# Mutating a nanobody against a DUF3912 domain-containing protein

Target, a DUF3912 domain-containing protein or one domain of it: MLNFDITGQKAYVKDGPHRNQIGIIKRDSAENSAKYVIVIDGMDIDIELKDIVLIDVDVRQFHDWCEEQGYL

Starting nanobody: EVQLVESGGRLVRTGGSLRLSCAASGLTYGDYEMSWFRQAPGKEREVVADINESGSDTWHADFVKGRFTISRDNAKNTVYLQMNSLKPEDTAVYYCARLMRRGIVSYVHWGQGTQVTVSS

Predicted complex (target, then binder):
Amino acid sequence: MLNFDITGQKAYVKDGPHRNQIGIIKRDSAENSAKYVIVIDGMDIDIELKDIVLIDVDVRQFHDWCEEQGYL
Amino acid sequence: EVQLVESGGRLVRTGGSLRLSCAASGLTYGDYEMSWFRQAPGKEREVVADINESGSDTWHADFVKGRFTISRDNAKNTVYLQMNSLKPEDTAVYYCARLMRRGIVSYVHWGQGTQVTVSS
Repeated sequence: MLNFDITGQKAYVKDGPHRNQIGIIKRDSAENSAKYVIVIDGMDIDIELKDIVLIDVDVRQFHDWCEEQGYL
Repeated sequence: EVQLVESGGRLVRTGGSLRLSCAASGLTYGDYEMSWFRQAPGKEREVVADINESGSDTWHADFVKGRFTISRDNAKNTVYLQMNSLKPEDTAVYYCARLMRRGIVSYVHWGQGTQVTVSS
């Protein structure tokens, strides 16, 4: 089983008031949420996957994870 | 395969200027949004500047605003970072980075880095 998940990975925000700020991705703790947050300076900021850029991933593991998730 | 090669890093005195280049090969596919990052010894990488595909939208970090300018020449597949009024705190390895996409998820493809050292 692959150990890679985007939660725990460093990323930056592409646009908006947090543009180019770097943080750690985790899942939104809201009930029944399939959304993610990025933690910047101890604050949970709501994000969508299309709005972040992963910066410290192993490319092969990331591509394998994408295939498992159905992201083409 | 995309390859990013930074050049232009060197030792300069405080107040000096330097232009970094990032030449890209194999960019016949995908998104060409580009960024400059830097990493000082013992510190985490930080975003310095970014530029969209056409060069029409640029962003610069507050700590370099007014001193550094990102630009690009798409005929040469090259992105630049003009660095003026250099300070010792600008000493770092500078990386160019290309925005890559897989579906809706984006990630960075890194260059090898070029060392900039600013002496007092």

The site has three parts. The binder's CDR3 loop makes backbone hydrogen bonds with a target strand at Leu54. Beside that strand, it covers a largely hydrophobic target surface that includes Leu49, Val59, Phe62 and Tyr71. CDR2 and the framework meet a more polar patch around the target's Lys10, Tyr12, Arg19 and Asn20.

None of these nanobodies has been made or assayed, so all structures and outcomes are computed. Numbering is sequential along each chain, with no antibody scheme. Each design is built on the best so far, called the reference, and compared with it.

## Tyrosine in place of Asp50

Asp50, in the binder's CDR2, forms a salt bridge with the target's Arg19 and a hydrogen bond with its Asn20. Tyrosine here is predicted to leave the stability of the complex about the same, and the starting design remains the reference.

The ring only grazes Arg19, and both polar interactions disappear. A new contact between binder Phe37 and target Ile55 may compensate, or those interactions may contribute little.

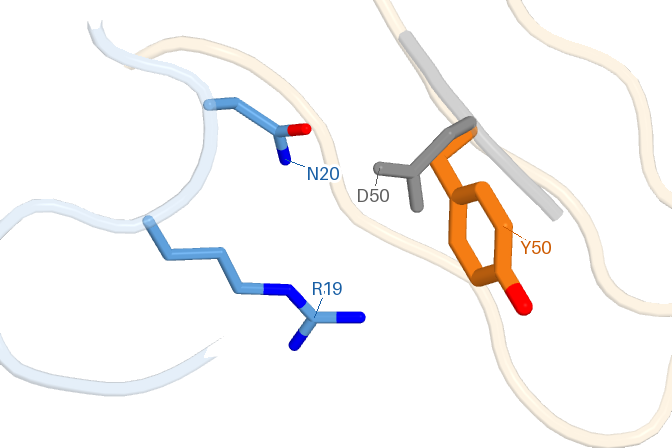
Tyrosine in place of Asp50 near target Arg19 and Asn20, with the old side chain gray, the new one orange and the target's residues blue. Each close-up shows one of several predicted models, with close polar atoms joined by dashes; the text counts only contacts that most of the models share.

## Leucine in place of Ser106, phenylalanine in place of Tyr107

In CDR3, Ser106 touches the target's Val53 and pairs with its Leu54 backbone. Binder Tyr107 lies against target Leu54, Val59 and Phe62 and hydrogen-bonds to His63. Together the mutations have no clear effect on predicted stability, and neither is kept.

Leucine adds a contact with target Lys14, while phenylalanine gives up Val59 and the His63 bond. A gain and a loss could be cancelling.

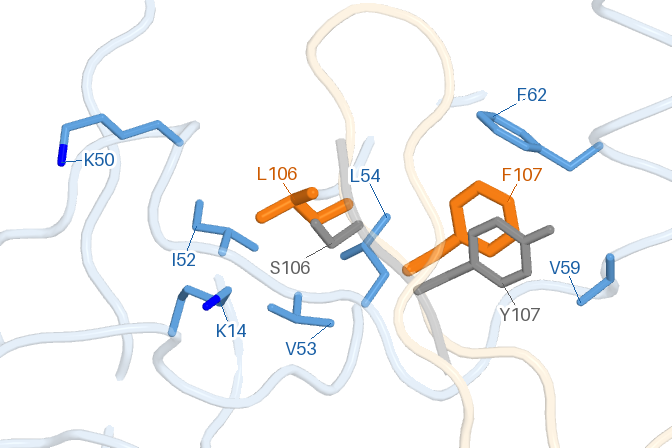
Leucine in place of Ser106 and phenylalanine in place of Tyr107, with target Lys14, Val53, Leu54 and Phe62.

## Proline in place of Val108

The binder's Val108 makes a backbone hydrogen bond with target Leu54 and rests against Ile55. Proline is predicted to destabilize the complex, so valine stays.

Proline touches both target residues, but the hydrogen bond is gone. Its backbone nitrogen has no hydrogen to donate, which probably makes it a poor partner for the strand.

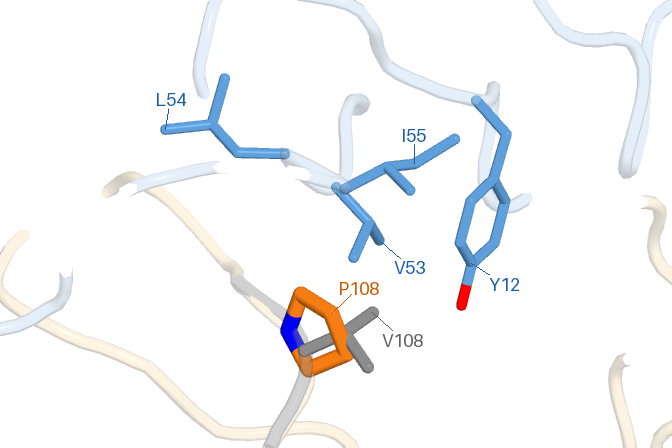
Proline in place of Val108, beside target Leu54 and Ile55.

## Aspartate in place of Glu33

Glu33, in the binder's CDR1, has no lasting contact with the target in the reference. With aspartate, the complex is predicted to be about as stable as before, and the mutation is dropped.

The shorter acid finds no steady partner either, so there seems little to gain or lose.

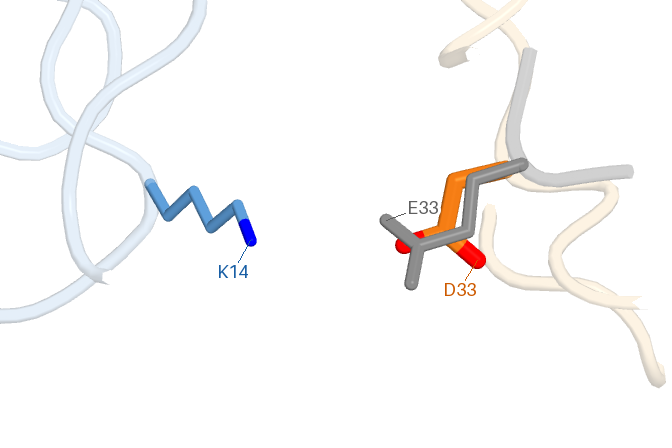
Aspartate in place of Glu33, shown with target Lys14.

## Glutamate in place of Asp50

This design lengthens the binder acid that bonds with target Arg19 and Asn20. Predicted stability hardly moves, and Asp50 is retained.

Glutamate holds the salt bridge but loses the Asn20 hydrogen bond. Along with the tyrosine result, this suggests a tolerant position.

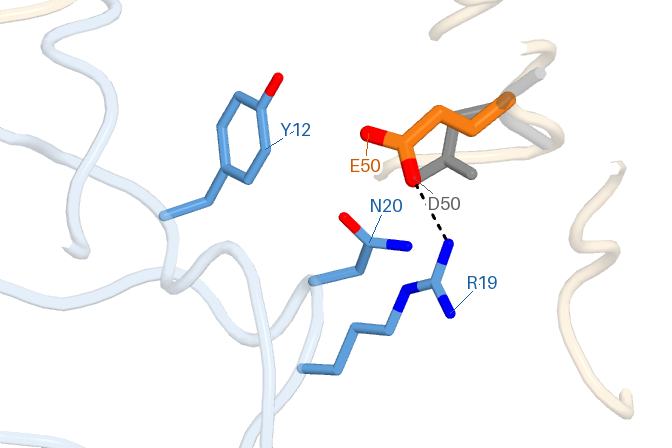
Glutamate in place of Asp50, with target Tyr12, Arg19 and Asn20.

## Leucine in place of Val105, tyrosine in place of Ser106

Binder Val105 sits among the target's Leu49, Phe62 and Tyr71, while Ser106 runs along target Val53 and Leu54. The pair of mutations is predicted to stabilize the complex, and this design becomes the reference.

Leucine meets the same partners as valine and may fill the hydrophobic space between them better. Tyrosine preserves the backbone bond and extends to target Lys14 and Lys50. Lys14 also gains a salt bridge with binder Glu33 and is no longer near the like charge of binder Arg101. This design alone cannot divide the credit between the mutations.

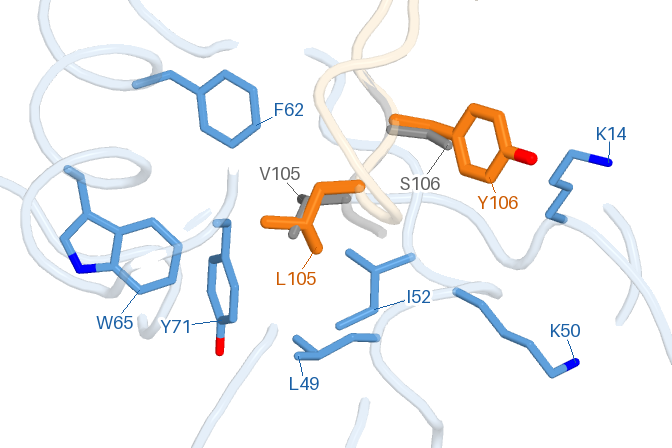
Leucine in place of Val105 and tyrosine in place of Ser106, with target Lys14, Leu49, Lys50, Phe62 and Tyr71.

## Threonine in place of Val108

Threonine swaps a methyl for a hydroxyl on binder Val108, which pairs with target Leu54 and touches Ile55. The mutation is predicted to destabilize the complex severely and is discarded.

The nanobody shifts on the target. Thr108 loses the strand pairing and only brushes target Val59, and binder Asp50 leaves target Arg19 and Asn20. Since threonine and valine are similar in shape, a polar group in a hydrophobic spot is the likely cause.

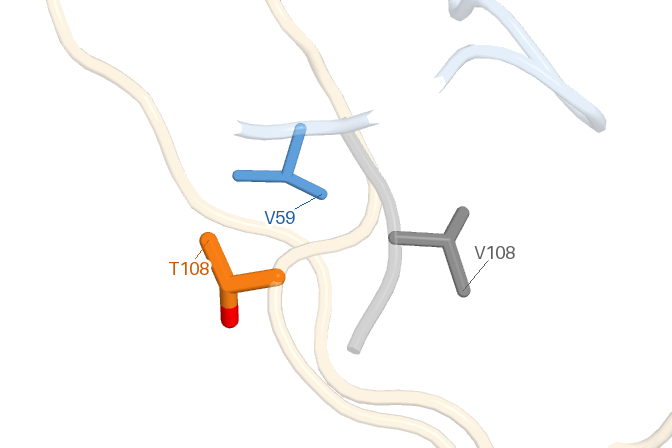
Threonine in place of Val108 near target Val59, with the old binder laid onto the new pose.

## Serine in place of Tyr106

Binder Tyr106 contacts the target's Lys14, Lys50 and Val53 and pairs with Leu54. Restoring serine, with Leu105 still present, leaves predicted stability about level. The reference keeps its tyrosine.

Serine loses both lysine contacts but makes backbone bonds with target Ile52 and Leu54. Because this design differs from the start only by Leu105, that leucine probably supplies most of the earlier gain.

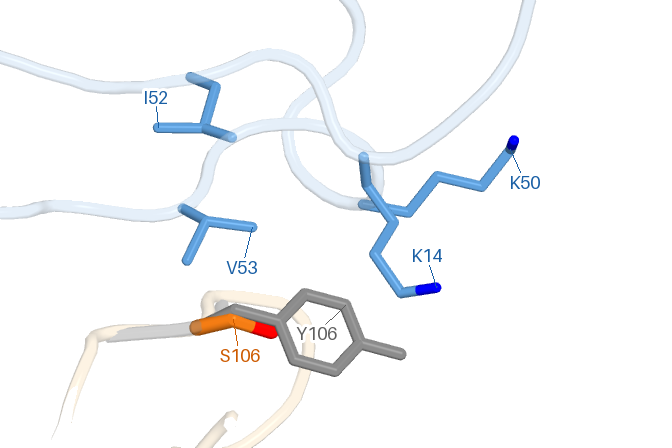
Serine in place of Tyr106, with target Lys14, Lys50, Ile52 and Val53.

## Leucine in place of Ile104

The binder's Ile104 leans on target Leu49. Its isomer leucine is predicted neither to stabilize nor to destabilize the complex appreciably, and is not carried forward.

Leucine makes only glancing contact with target Leu49, Lys50 and Tyr71, so close packing here appears to matter little.

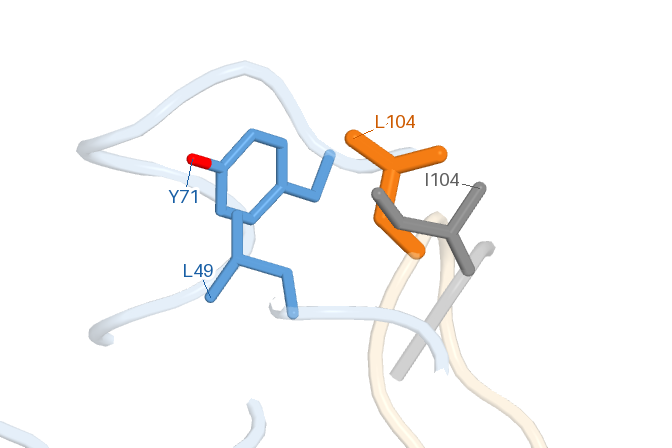
Leucine in place of Ile104, near target Leu49 and Tyr71.

## Asparagine in place of Arg102

Binder Arg102 lies along a target helix, touching His63 and Cys66 and forming a salt bridge with Glu67. A large destabilization is predicted with asparagine, and the reference stands.

Asparagine touches target Cys66 and Leu72 but neither His63 nor Glu67. The binder also changes position, and its Leu105 leaves target Leu49. The short side chain may be unable to hold this part of CDR3 against the helix.

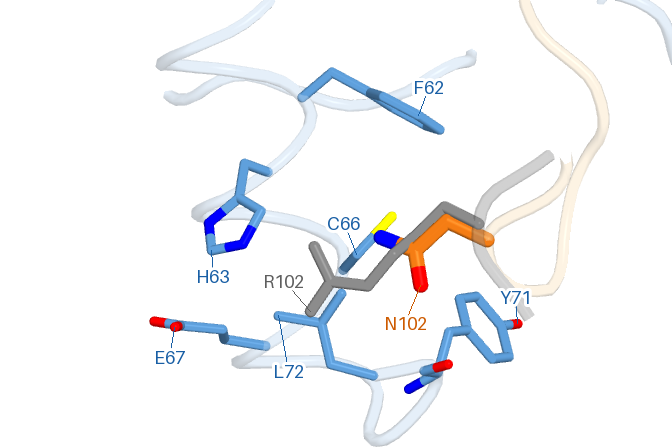
Asparagine in place of Arg102, with target His63, Cys66, Glu67 and Leu72.

## Alanine in place of Tyr107

The binder's Tyr107 covers target Leu54, Val59 and Phe62 and hydrogen-bonds to His63. Alanine is predicted to destabilize the complex and is not adopted.

Only the Phe62 contact survives. Binder Met100 now reaches target Val59 and Phe62, but apparently cannot make up for the surface the ring covered.

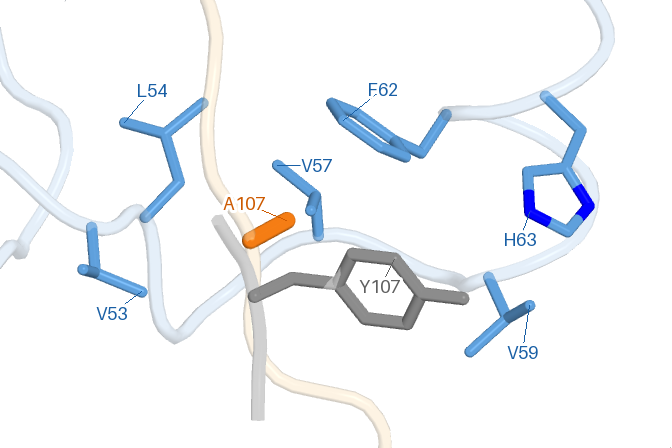
Alanine in place of Tyr107, with target Leu54, Val59, Phe62 and His63.

## Valine in place of Tyr106, methionine in place of Val108

Both binder residues pair with the target's Leu54 backbone, with Tyr106 also touching target Lys14, Lys50 and Val53, and Val108 touching target Ile55. The prediction is a less stable complex, so neither mutation is kept.

The backbone bonds persist. Valine loses the lysines, methionine spreads onto target Tyr12 and Val53, and salt bridges from binder Glu33 and Asp50 break. As serine is tolerated at 106, crowding by methionine is plausible, though this design does not isolate it.

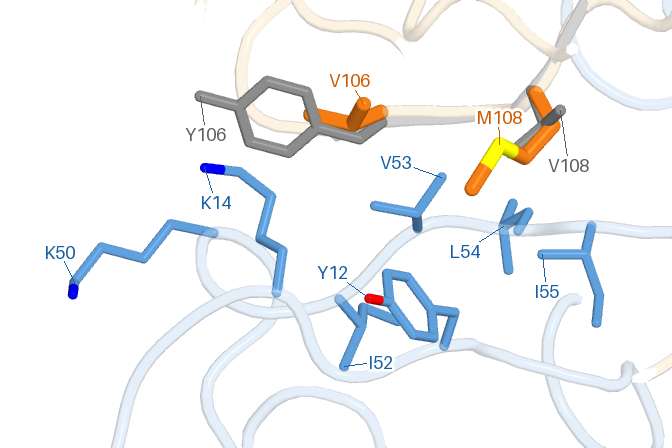
Valine in place of Tyr106 and methionine in place of Val108, with target Tyr12, Lys14, Val53, Leu54 and Ile55.

## Glutamate in place of Arg102

This mutation reverses the charge of binder Arg102, which touches target His63 and Cys66 and bridges to Glu67. It is predicted to stabilize the complex, making this design the reference.

Glutamate gives up the salt bridge but contacts target Phe62, His63, Cys66 and Leu72 and hydrogen-bonds to His63. Binder Ile104 also gains a backbone bond with target Tyr71. Arginine and glutamate both reach His63 while asparagine does not, so fit against the helix probably matters more than the Glu67 bridge.

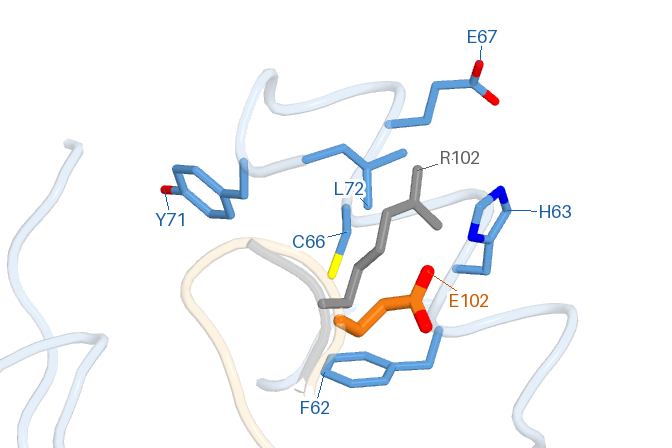
Glutamate in place of Arg102, with target Phe62, His63, Cys66, Glu67 and Leu72.

## Alanine in place of Tyr107, alongside Glu102

In the new reference, binder Tyr107 still covers target Leu54, Val59 and Phe62 but has no bond to His63. Here alanine is predicted to destabilize the complex greatly, and tyrosine stays.

Again alanine touches only Phe62, while binder Met100 picks up target Val59. With no hydrogen bond to lose, the penalty likely reflects lost bulk.

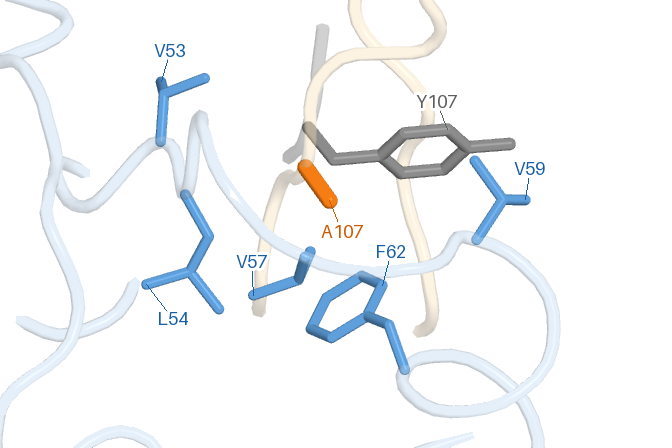
Alanine in place of Tyr107, with target Leu54, Val57, Val59 and Phe62.

## Proline in place of Ile104, phenylalanine in place of Tyr107

Binder Ile104 touches target Tyr71 and bonds to its backbone, and binder Tyr107 rests on target Leu54, Val59 and Phe62. Predicted stability is essentially unchanged by the two mutations, and the reference remains.

Proline loses the backbone bond but fits against target Leu49 and Tyr71. Phenylalanine keeps the ring's contacts, suggesting that the hydroxyl is dispensable.

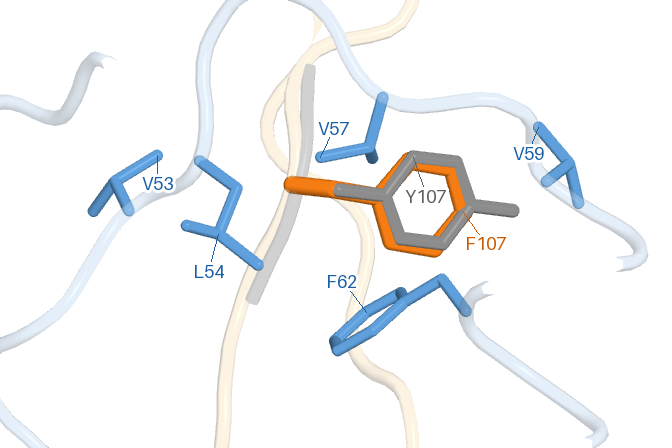
Phenylalanine in place of Tyr107, with target Leu54, Val59 and Phe62.

## Tyrosine in place of Asp57

Asp57, in the binder's CDR2, forms a salt bridge with target Arg19. Tyrosine makes little difference to the predicted stability of the complex and is set aside.

The ring lies against Arg19, and that contact may be worth about as much as the salt bridge it replaces.

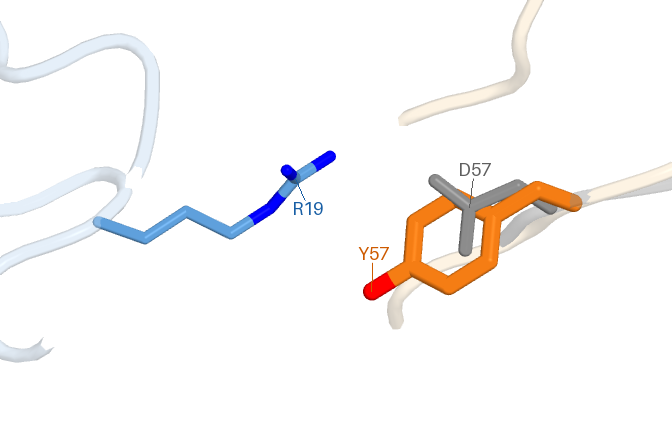
Tyrosine in place of Asp57, beside target Arg19.

## Valine in place of Tyr107

This design puts a branched aliphatic side chain where binder Tyr107 meets target Leu54, Val59 and Phe62. The complex is predicted to be strongly destabilized, and the mutation is dropped.

Valine touches target Leu54, Val57 and Phe62 but misses Val59, and binder Glu102 loses target Cys66. Hydrophobicity seems insufficient when the side chain is short.

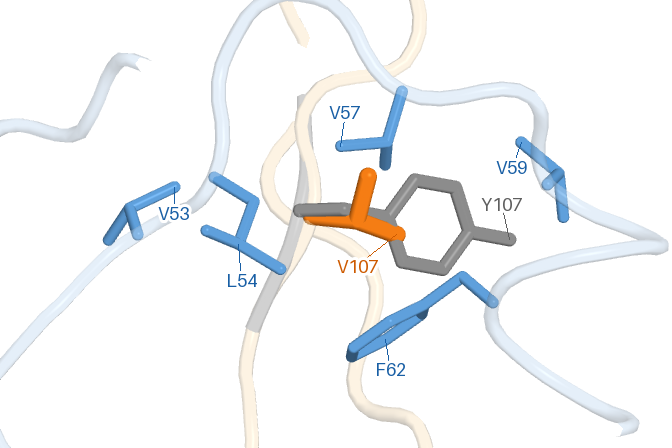
Valine in place of Tyr107, with target Leu54, Val57, Val59 and Phe62.

## Arginine in place of Tyr107

Here a flexible, charged side chain replaces the binder ring that covers target Leu54, Val59 and Phe62. Arginine is predicted to stabilize the complex, and the design becomes the reference.

It keeps Val59 and Phe62 but not Leu54. Elsewhere, binder Ile104 gains target Lys50, and binder Glu102 loses target Leu72. Arginine's long aliphatic stem may provide the reach that alanine and valine lack. It forms no salt bridge with the target, however, and the contacts do not explain its advantage over tyrosine.

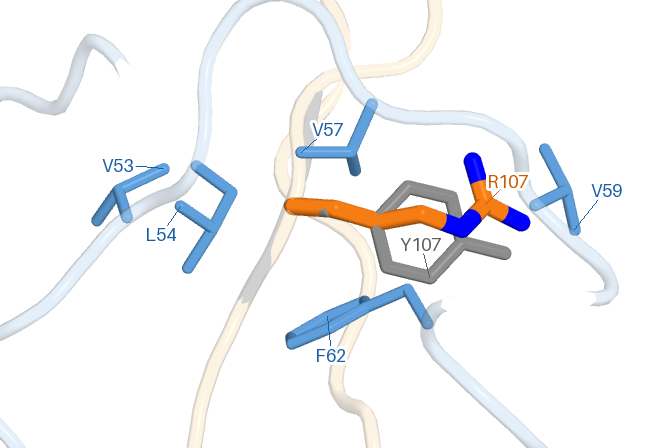
Arginine in place of Tyr107, with target Leu54, Val59 and Phe62.

## The resulting nanobody

The best design overall has glutamate in place of Arg102, leucine in place of Val105, tyrosine in place of Ser106 and arginine in place of Tyr107, all in CDR3. Its complex is predicted to be far more stable than the starting one, and the interface is modelled with confidence.

Final sequence: EVQLVESGGRLVRTGGSLRLSCAASGLTYGDYEMSWFRQAPGKEREVVADINESGSDTWHADFVKGRFTISRDNAKNTVYLQMNSLKPEDTAVYYCARLMREGILYRVHWGQGTQVTVSS

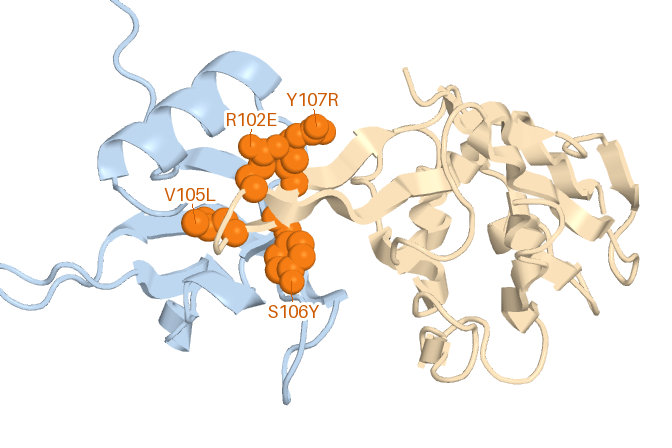
The whole final complex, with the target pale blue, the binder pale orange and the side chains that differ from the start as orange spheres.

## What this target wants from a binder

The predictions favor a CDR3 that pairs with the target's Leu54 backbone through binder positions 106 and 108. Valine suits 108, next to target Ile55, while 106 accepts serine or tyrosine. At binder position 105 they favor leucine, which in the final model sits among target Leu49, Ile52, Phe62, Trp65 and Tyr71.

Against the target helix, they favor side chains with reach. Glutamate does best of those tried at binder position 102, where it hydrogen-bonds to target His63. Binder position 107 calls for a large residue near target Val59 and Phe62, with arginine ahead of tyrosine.

The choices to avoid, by these predictions, are alanine or valine at 107, asparagine at 102, proline or threonine at 108, and methionine at 108 combined with valine at 106. Binder positions 33, 50, 57 and 104 tolerate the mutations tried, but show no predicted gain from them.